# Shaping a Minibinder Against a Cyclophilin-like Domain

The surface this binder covers is built mostly from strands and their connecting loops, with exposed aromatic rings lying among acidic side chains. It belongs to a cyclophilin-like domain-containing protein from Acidaminobacter sp. All structures and binding effects described here are computed, not measured.

Target sequence: MIITAGSYNFTVTLEKNSSAEALKQYLANEPVTLSLDDYAGMEKVGDLGTTLPRNDTQITTISGDVILYLGDQFSIYYGKNSWNFTMLGHIDDVEHLEEALGKGSIEVTLSLN

Starting 90-residue minibinder: EKKIKFPFAKEFKFFIKNILNIFEFILDFIFEEAKDPSDKKFFKIMMKRIQDMKSELKKAGNDPQKLEQVYEKLIHEMKILIKYLEEISQ

In silico complex, binder last:
């Protein structure tokens, strides 16, 4: 999966769970653009536009973690947060992640390719 | 902030429930009074997290470890709100 933020492309290695498989099905026909808002300097979060199966476990996030929260919220983490989350995947290379995400709200595009 | 230890799970659960209800009430008020769309989005995100904590509190029963997890999350979210309010008052 690829997350596109402006001129930046991030390759995401998806988890092997039913939530990540449902995400692939959601992206199967066309890319999806999300509006993400900054929350507490630790994540960009927004509505996914659909509800996916939940595979919640106790997770302490690190930069690059791609999280499903409450089945319908999509988050890209660049900080630490601990709670019951569904891991969707992880960004392979986080070197420019905070630069690409910027401050405030951002639009990102999710695609299989 | 004080770290409080309760000798009985039922009393601790009741304490957490009351704090969550007060926090929800305050957050609802702040959300309705906010005029900046970015502020409303932030408060709406936090309101969803409070609802999740209330649901997790109910699921916890009287399990001390789960109750402590909800309490620590509640404190974490309160600190986030305080910091946000300080920043927008600048």
């Amino acid at each position: 999966m690829i997350i596109t933020a402006g001129s930046y492309n991030f390759t995401v290695t998806l988890e092997k769970n039913s939530s990540a498989e449902a995400l692939k099905q959601y992206l199967a026909n066309e890319p999806v653009t999300l509006s993400l808002d900054d929350y507490a300097g630790m994540e960009k979060v927004g509505d996914l536009g659909t509800t996916l199966p939940r595979n919640d476990t106790q997770i302490t996030t690190i930069s690059g973690d791609v999280i499903l929260y409450l089945g319908d919220q999509f988050s890209i983490y660049y900080g630490k947060n601990s709670w019951n989350f569904t891991m969707l995947g992880h960004i392979d290379d986080v070197e420019h992640l905070e630069e690409a995400l910027g401050k405030g709200s951002i639009e990102v595009t999710l695609s299989l390719n | 902030e004080k770290k409080i230890k309760f000798p009985f799970a039922k009393e601790f659960k009741f304490f957490i429930k009351n704090i969550l209800n007060i926090f929800e009430f305050i957050l609802d008020f702040i959300f309705e009074e906010a005029k900046d769309p970015s502020d409303k989005k932030f408060f709406k995100i936090m309101m969803k997290r409070i609802q999740d904590m209330k649901s997790e509190l109910k699921k916890a029963g009287n399990d001390p470890q789960k109750l402590e997890q909800v309490y620590e999350k509640l404190i974490h979210e309160m600190k986030i709100l305080i910091k946000y309010l300080e920043e927008i008052s600048q």

The binder lays its second and third helices across target Y39, Y69 and W83. Each variant introduces several swaps into the parent sequence, meaning the best design so far, and is compared with it. Target residues are labelled as such; all others belong to the binder.

## Variant 1: I45→T, D52→S, E77→D

Initially, I45 rests against target Y39 and V45, D52 hydrogen-bonds to target Y69 and W83, and E77 hydrogen-bonds to target Y39. If these swaps were made, binding would probably be severely compromised.

The binder adopts a different orientation. D77 keeps its hydrogen bond, but T45 only grazes the target and S52 has no stable partner. The shorter side chains at 45 and 52 plausibly give up two anchors. The parent sequence stays.

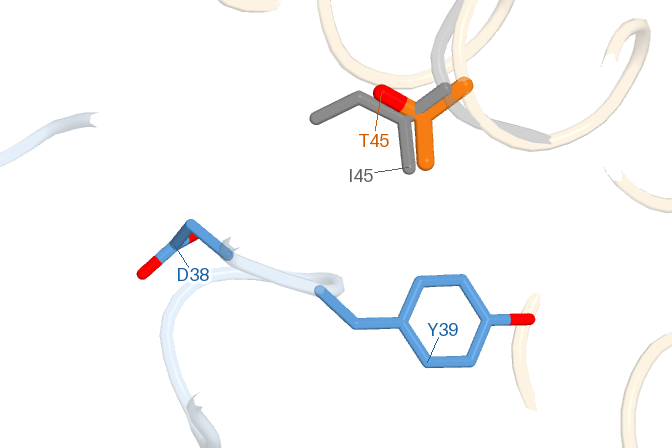
I45→T near target D38 and Y39, with the old binder overlaid on the new pose (old side chain gray, new orange, target residues blue). Each close-up shows one of several predicted models, with close polar atoms joined by dashes; the description keeps to bonds found in a majority of the models.

## Variant 2: I45→R, K73→F

I45 lies on target Y39 and V45, while K73 hydrogen-bonds to target N81 and leans on target W83. Introduced into the parent sequence, these swaps produce a predicted gain in binding.

R45 preserves the packing and adds a salt bridge to target D37. F73 trades the hydrogen bond for a ring against target W83, which V70 now also touches. Charge pairing and aromatic packing may both contribute. Both swaps enter the parent sequence.

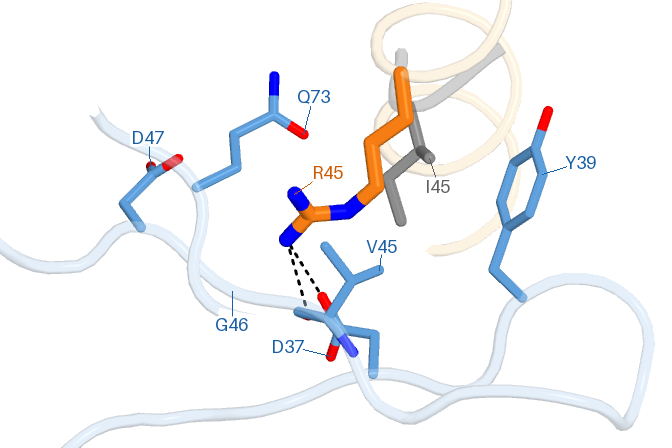
I45→R among target D37, Y39, V45 and D47.

## Variant 3: K41→D, I80→W

K41 forms a salt bridge with target D37, and I80 sits against target Y39 and A40. The prediction for this pair is that the binder holds the target far less well.

D41 leaves the interface, as expected of an acid facing another acid. W80 contacts target A40 and M42 but not target Y39, and H76 loses a hydrogen bond to target N81. Repulsion, excess bulk or both may be responsible. Neither swap is kept.

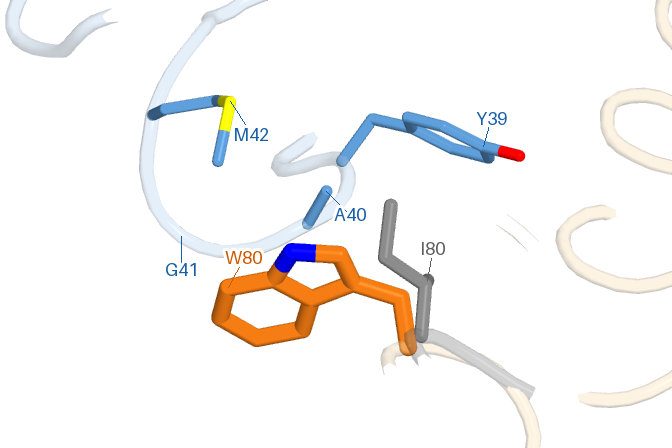
I80→W beside target Y39, A40 and M42.

## Variant 4: F42→L, D52→R, V70→A

F42 touches target Y39, D52 bonds to target Y69 and W83, and V70 touches that same tryptophan. Should the binder carry these swaps, its predicted affinity falls steeply.

No reliable bound arrangement emerges, so new contacts cannot be read. A long cation replacing a short hydrogen-bond acceptor at 52 is one plausible cause. The variant is dropped.

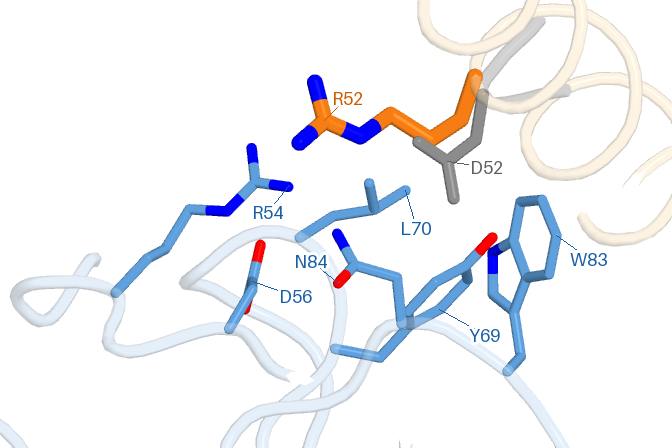
D52→R overlaid on the earlier pose, near target R54, Y69, L70 and W83.

## Variant 5: E56→D, F73→Y

E56 and F73 both lie against target W83. When these swaps are applied, modelled binding weakens sharply.

Both replacements still touch the tryptophan, and D56 adds a hydrogen bond to target N84. However, V70 separates from target W83, and Q69 from target Q58. Even conservative swaps can apparently unsettle this part of helix 3, though neither can be singled out. Both are discarded.

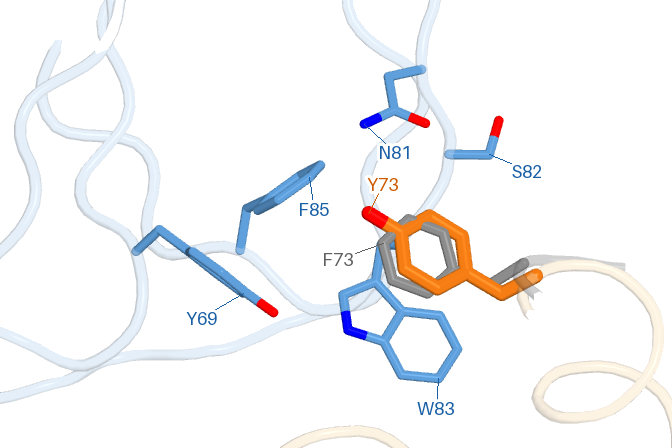
F73→Y among target Y69, N81 and W83.

## Variant 6: R49→M, Q69→M

R49 lies along target Y39 and Y69 and pairs with target E43; Q69 touches target Q58. With these swaps, recognition of the target is expected to continue essentially unaltered.

M49 keeps both aromatic contacts without the salt bridge, while M69 reaches target Q58 and W83. Packing may matter more than positive charge at 49. The parent sequence is retained.

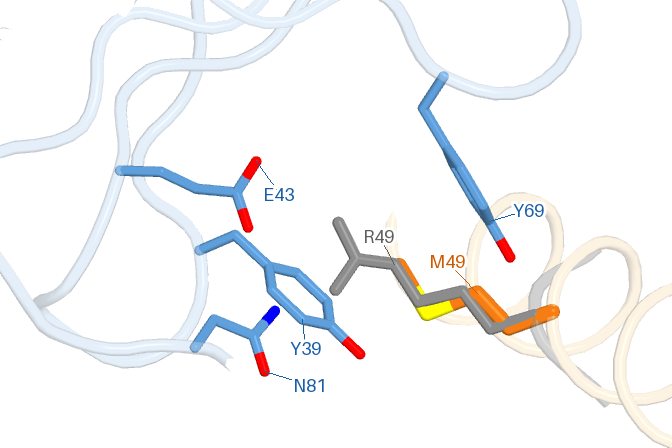
R49→M beside target Y39, E43 and Y69.

## Variant 7: R49→M, E56→M, Q69→E

R49 contacts target Y39, E43 and Y69, E56 contacts target W83, and Q69 contacts target Q58. If all three were swapped, binding would probably be about the same.

M49 again covers both tyrosines, M56 meets target W83 and N84, and E69 stays on target Q58. A second setting thus suggests that the salt bridge at 49 is dispensable. Nothing is carried forward.

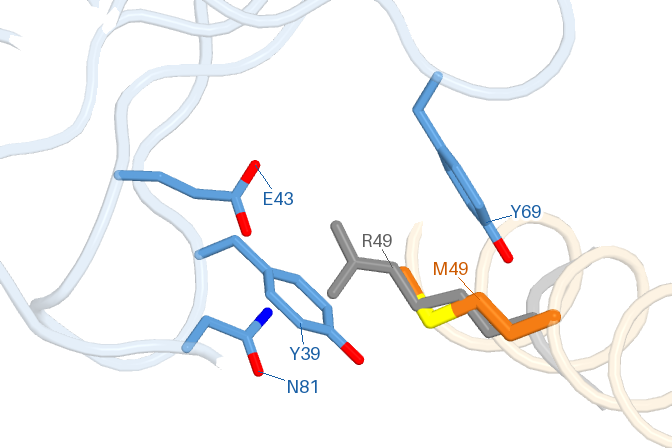
R49→M with target Y39, E43, Y69 and N81.

## Variant 8: F42→D, D52→E, F73→P

F42 and F73 rest on target Y39 and W83 respectively, and D52 bonds to target Y69 and W83. Placed in the parent sequence, these swaps produce a large loss in computed binding.

The binder shifts. D42 bonds to the backbone of target A40, but E52 disengages, P73 makes only glancing contact, and R45 and R49 lose salt bridges. Proline may distort helix 3, compounding the removal of two rings. The variant is rejected.

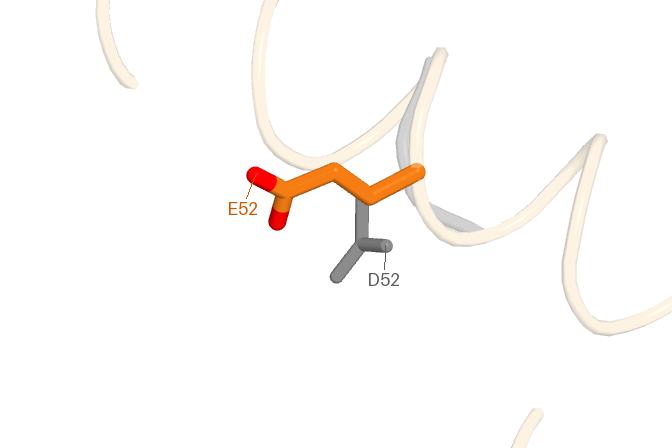
D52→E with the old binder overlaid on the new pose and no target residue close enough to draw.

## Variant 9: D52→Q, E56→A

D52 bonds to target Y69 and W83, and E56 flanks the tryptophan. The forecast here is much poorer binding.

Q52 keeps both hydrogen bonds and A56 still touches target W83, although V70 no longer does. These contacts do not explain so large a loss; aspartate's charge or length may matter, as may side-chain size at 56. The parent sequence stands.

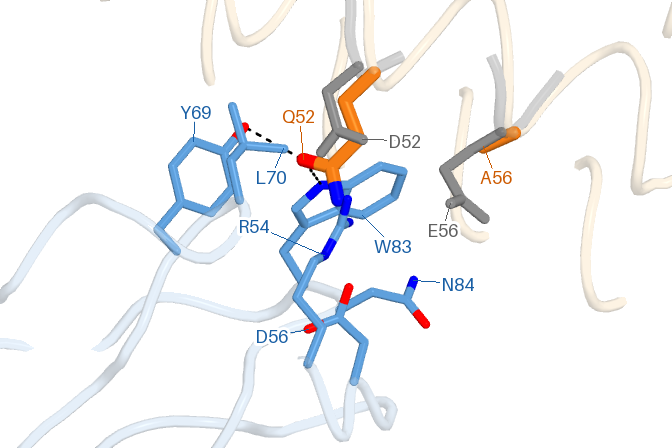
D52→Q and E56→A near target R54, Y69, L70 and W83.

## Variant 10: H76→Y, I80→A, K83→L

Along helix 3, H76 touches target M42 and bonds to target N81, I80 meets target Y39 and A40, and K83 has no lasting contact. Should the binder carry these swaps, its affinity is predicted to rise.

Y76 spreads across target Y39, A40, M42 and N81 and hydrogen-bonds to target E43. A80 keeps isoleucine's partners, and L83 reaches target A40. On helix 2, K41 switches from target D37 to target D47, which R45 also engages. A small residue at 80 may leave room for the larger ring one turn away. All three swaps join the parent sequence.

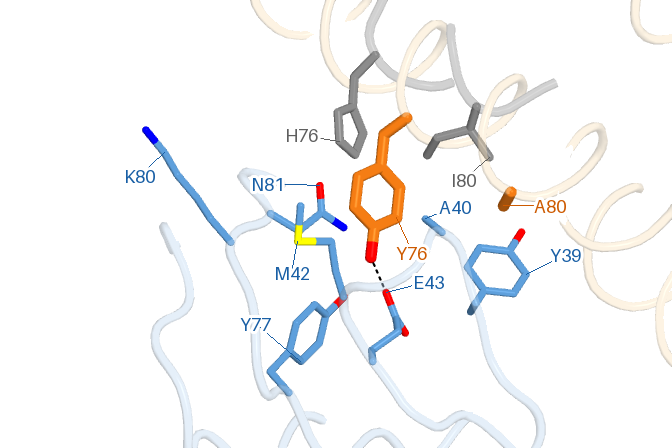
H76→Y and I80→A against target Y39, A40, M42, E43 and N81.

## Variant 11: F42→Y, R49→E, E56→L

F42 touches target D37 and Y39, R49 spans target Y39 and Y69 while pairing with target E43, and E56 touches target W83. When these swaps are applied, binding is expected to weaken.

All three replacements keep their aromatic partners, and E49 bonds to target Y39, but R45 loses its bridge to target D47. Since methionine is tolerated at 49, repulsion from target E43 seems a likelier cause than the missing positive charge. None is adopted.

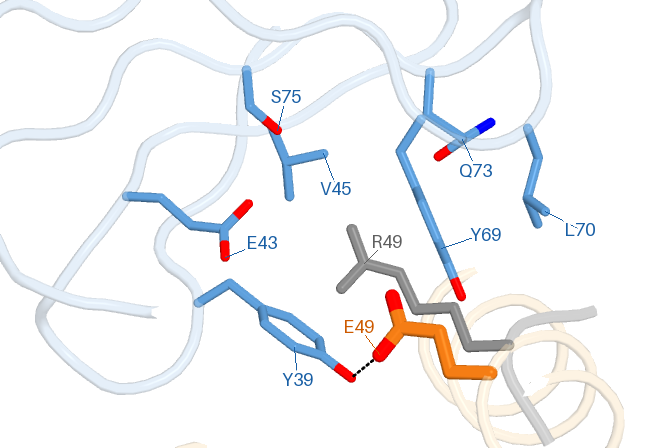
R49→E near target Y39, E43, Y69 and Q73.

## Variant 12: F42→L, Y76→T

F42 lies on target D37 and Y39, while Y76 covers the patch around target A40 and M42 and bonds to target E43. With these swaps, predicted recognition deteriorates.

L42 retains only target Y39, and T76 only target M42. K41 and R45 both release target D47. Threonine is probably too short to replace the ring, though leucine may share the blame. The parent sequence is unchanged.

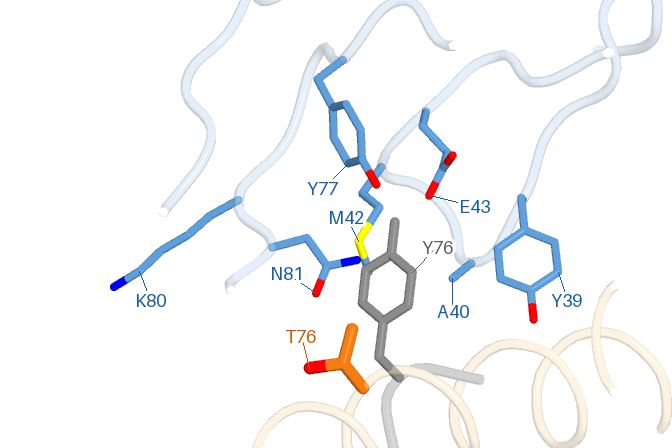
Y76→T beside target Y39, M42, E43 and N81.

## Variant 13: M53→F, V70→K, Y76→V

M53 and V70 border target W83, and Y76 reaches from target Y39 to target N81. If these swaps were made, predicted binding would be badly compromised.

F53 and K70 still touch the tryptophan, but V76 keeps only target M42, and the bridges to target D47 disappear again. This supports a role for tyrosine at 76, while added bulk and charge around the tryptophan may deepen the loss. The variant is set aside.

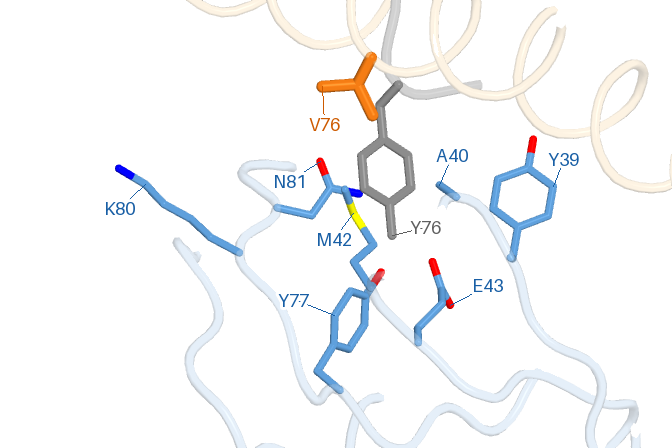
Y76→V beside target Y39, A40, M42 and E43.

## Variant 14: F42→H, K48→T

F42 contacts target D37 and Y39, and K48 pairs with target D72. Introduced together, the swaps produce essentially no net change in modelled binding.

H42 keeps the packing and hydrogen-bonds to target D37, while T48 bonds to target Q73. These polar contacts may offset the lost salt bridge, or that bridge may contribute little. The parent sequence remains.

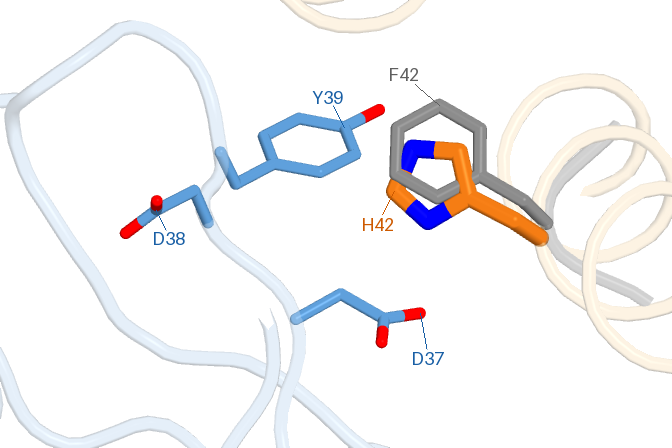
F42→H next to target D37, D38 and Y39.

## Variant 15: F42→L, A80→F

F42 touches target D37 and Y39; A80 sits against target Y39 and A40. The prediction for this binder is poorer binding.

L42 loses target D37, F80 gains no new partners, and both bridges to target D47 break. A large ring at 80 may crowd the interface, but the effect of leucine at 42 cannot be separated out. Neither swap is retained.

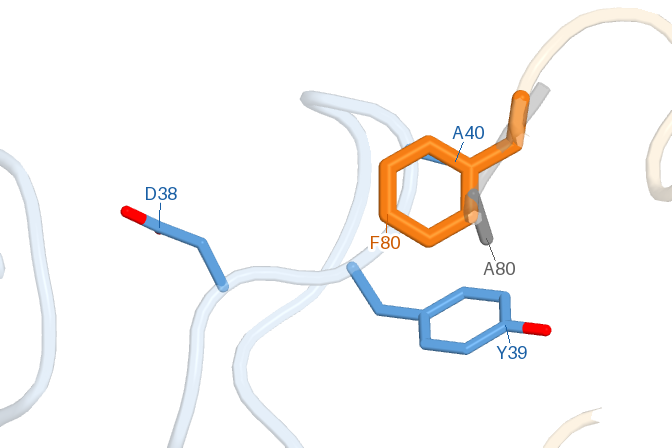
A80→F against target D38, Y39 and A40.

## Variant 16: R49→K, K79→L

R49 lies on target Y39 and Y69 and makes polar contacts with target E43 and Q73. K79 merely brushes target A40 and M42. Should the binder carry these swaps, its computed affinity holds roughly steady.

K49 keeps just the tyrosine contacts, and L79 stays peripheral. K41 and K48 lose their salt bridges, suggesting that these are secondary. The parent sequence continues.

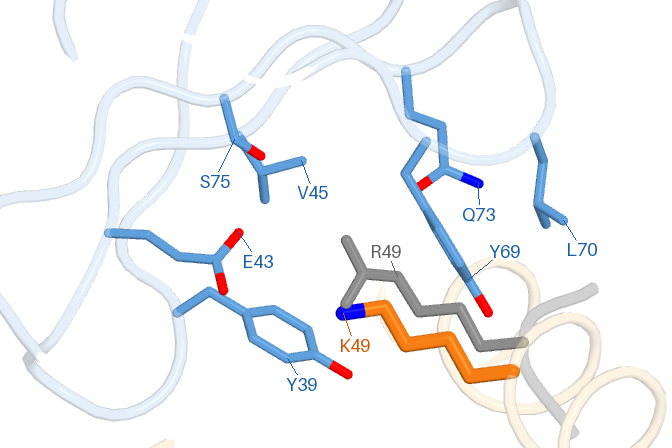
R49→K among target Y39, E43, Y69 and Q73.

## Variant 17: K41→Y, F42→Q, K48→Y

K41 and K48 pair with target D47 and D72 respectively, and F42 touches target D37 and Y39. When these swaps are applied, binding is predicted to persist at about the same strength.

Both new tyrosines only skim the surface, while Q42 stays on target Y39. Neither the two lysines nor a ring at 42 appears essential. The swaps are not taken up.

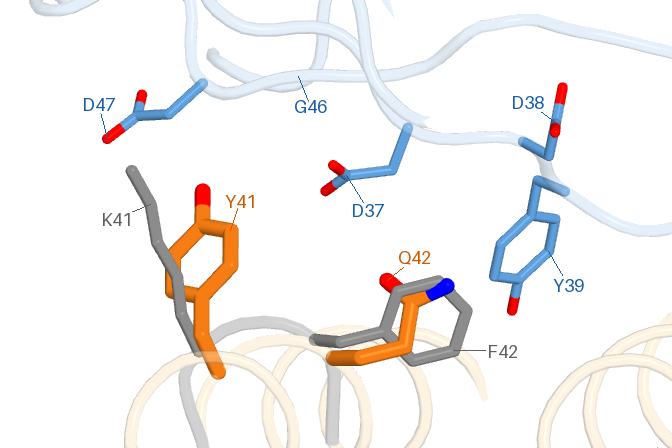
F42→Q and K41→Y near target D37, Y39 and D47.

## The resulting design

The best design is variant 10, which carries I45→R, K73→F, H76→Y, I80→A and K83→L. It is predicted to bind far better than the starting sequence, with a confidently modelled interface.

Final sequence: EKKIKFPFAKEFKFFIKNILNIFEFILDFIFEEAKDPSDKKFFKRMMKRIQDMKSELKKAGNDPQKLEQVYEFLIYEMKALILYLEEISQ

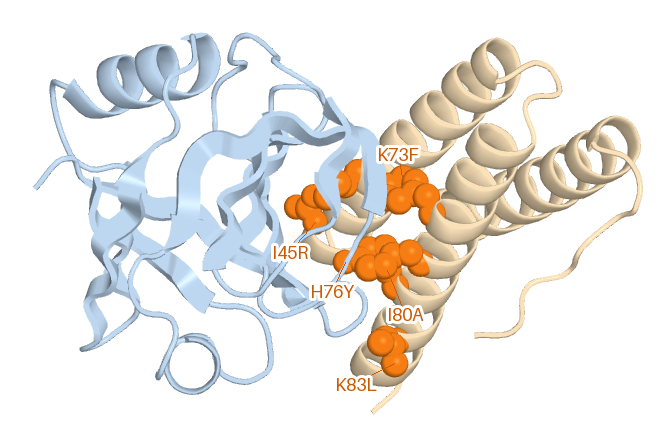
The final complex, with the target pale blue, the binder pale orange and side chains that differ from the start as orange spheres.

## What this target wants from a binder

The predictions favor close packing around target Y39, Y69 and W83, although preferences at single positions are inferred from grouped swaps. On helix 2, they favor arginine at 45 to reach target D37 and D47, a long neutral or positive side chain at 49, and aspartate at 52 to bond with target Y69 and W83.

On helix 3, they favor valine at 70 and phenylalanine at 73 against target W83. Around target A40, they favor tyrosine at 76, bonded to target E43, together with a small residue at 80 and leucine at 83.

Positions 41, 42, 48, 69 and 79 tolerate some variation. The swaps to avoid are those that accompany predicted losses, chiefly any replacement of D52, acids at 41 or 49, leucine at 42, short residues at 56 or 76, proline or tyrosine at 73, and bulky rings at 80.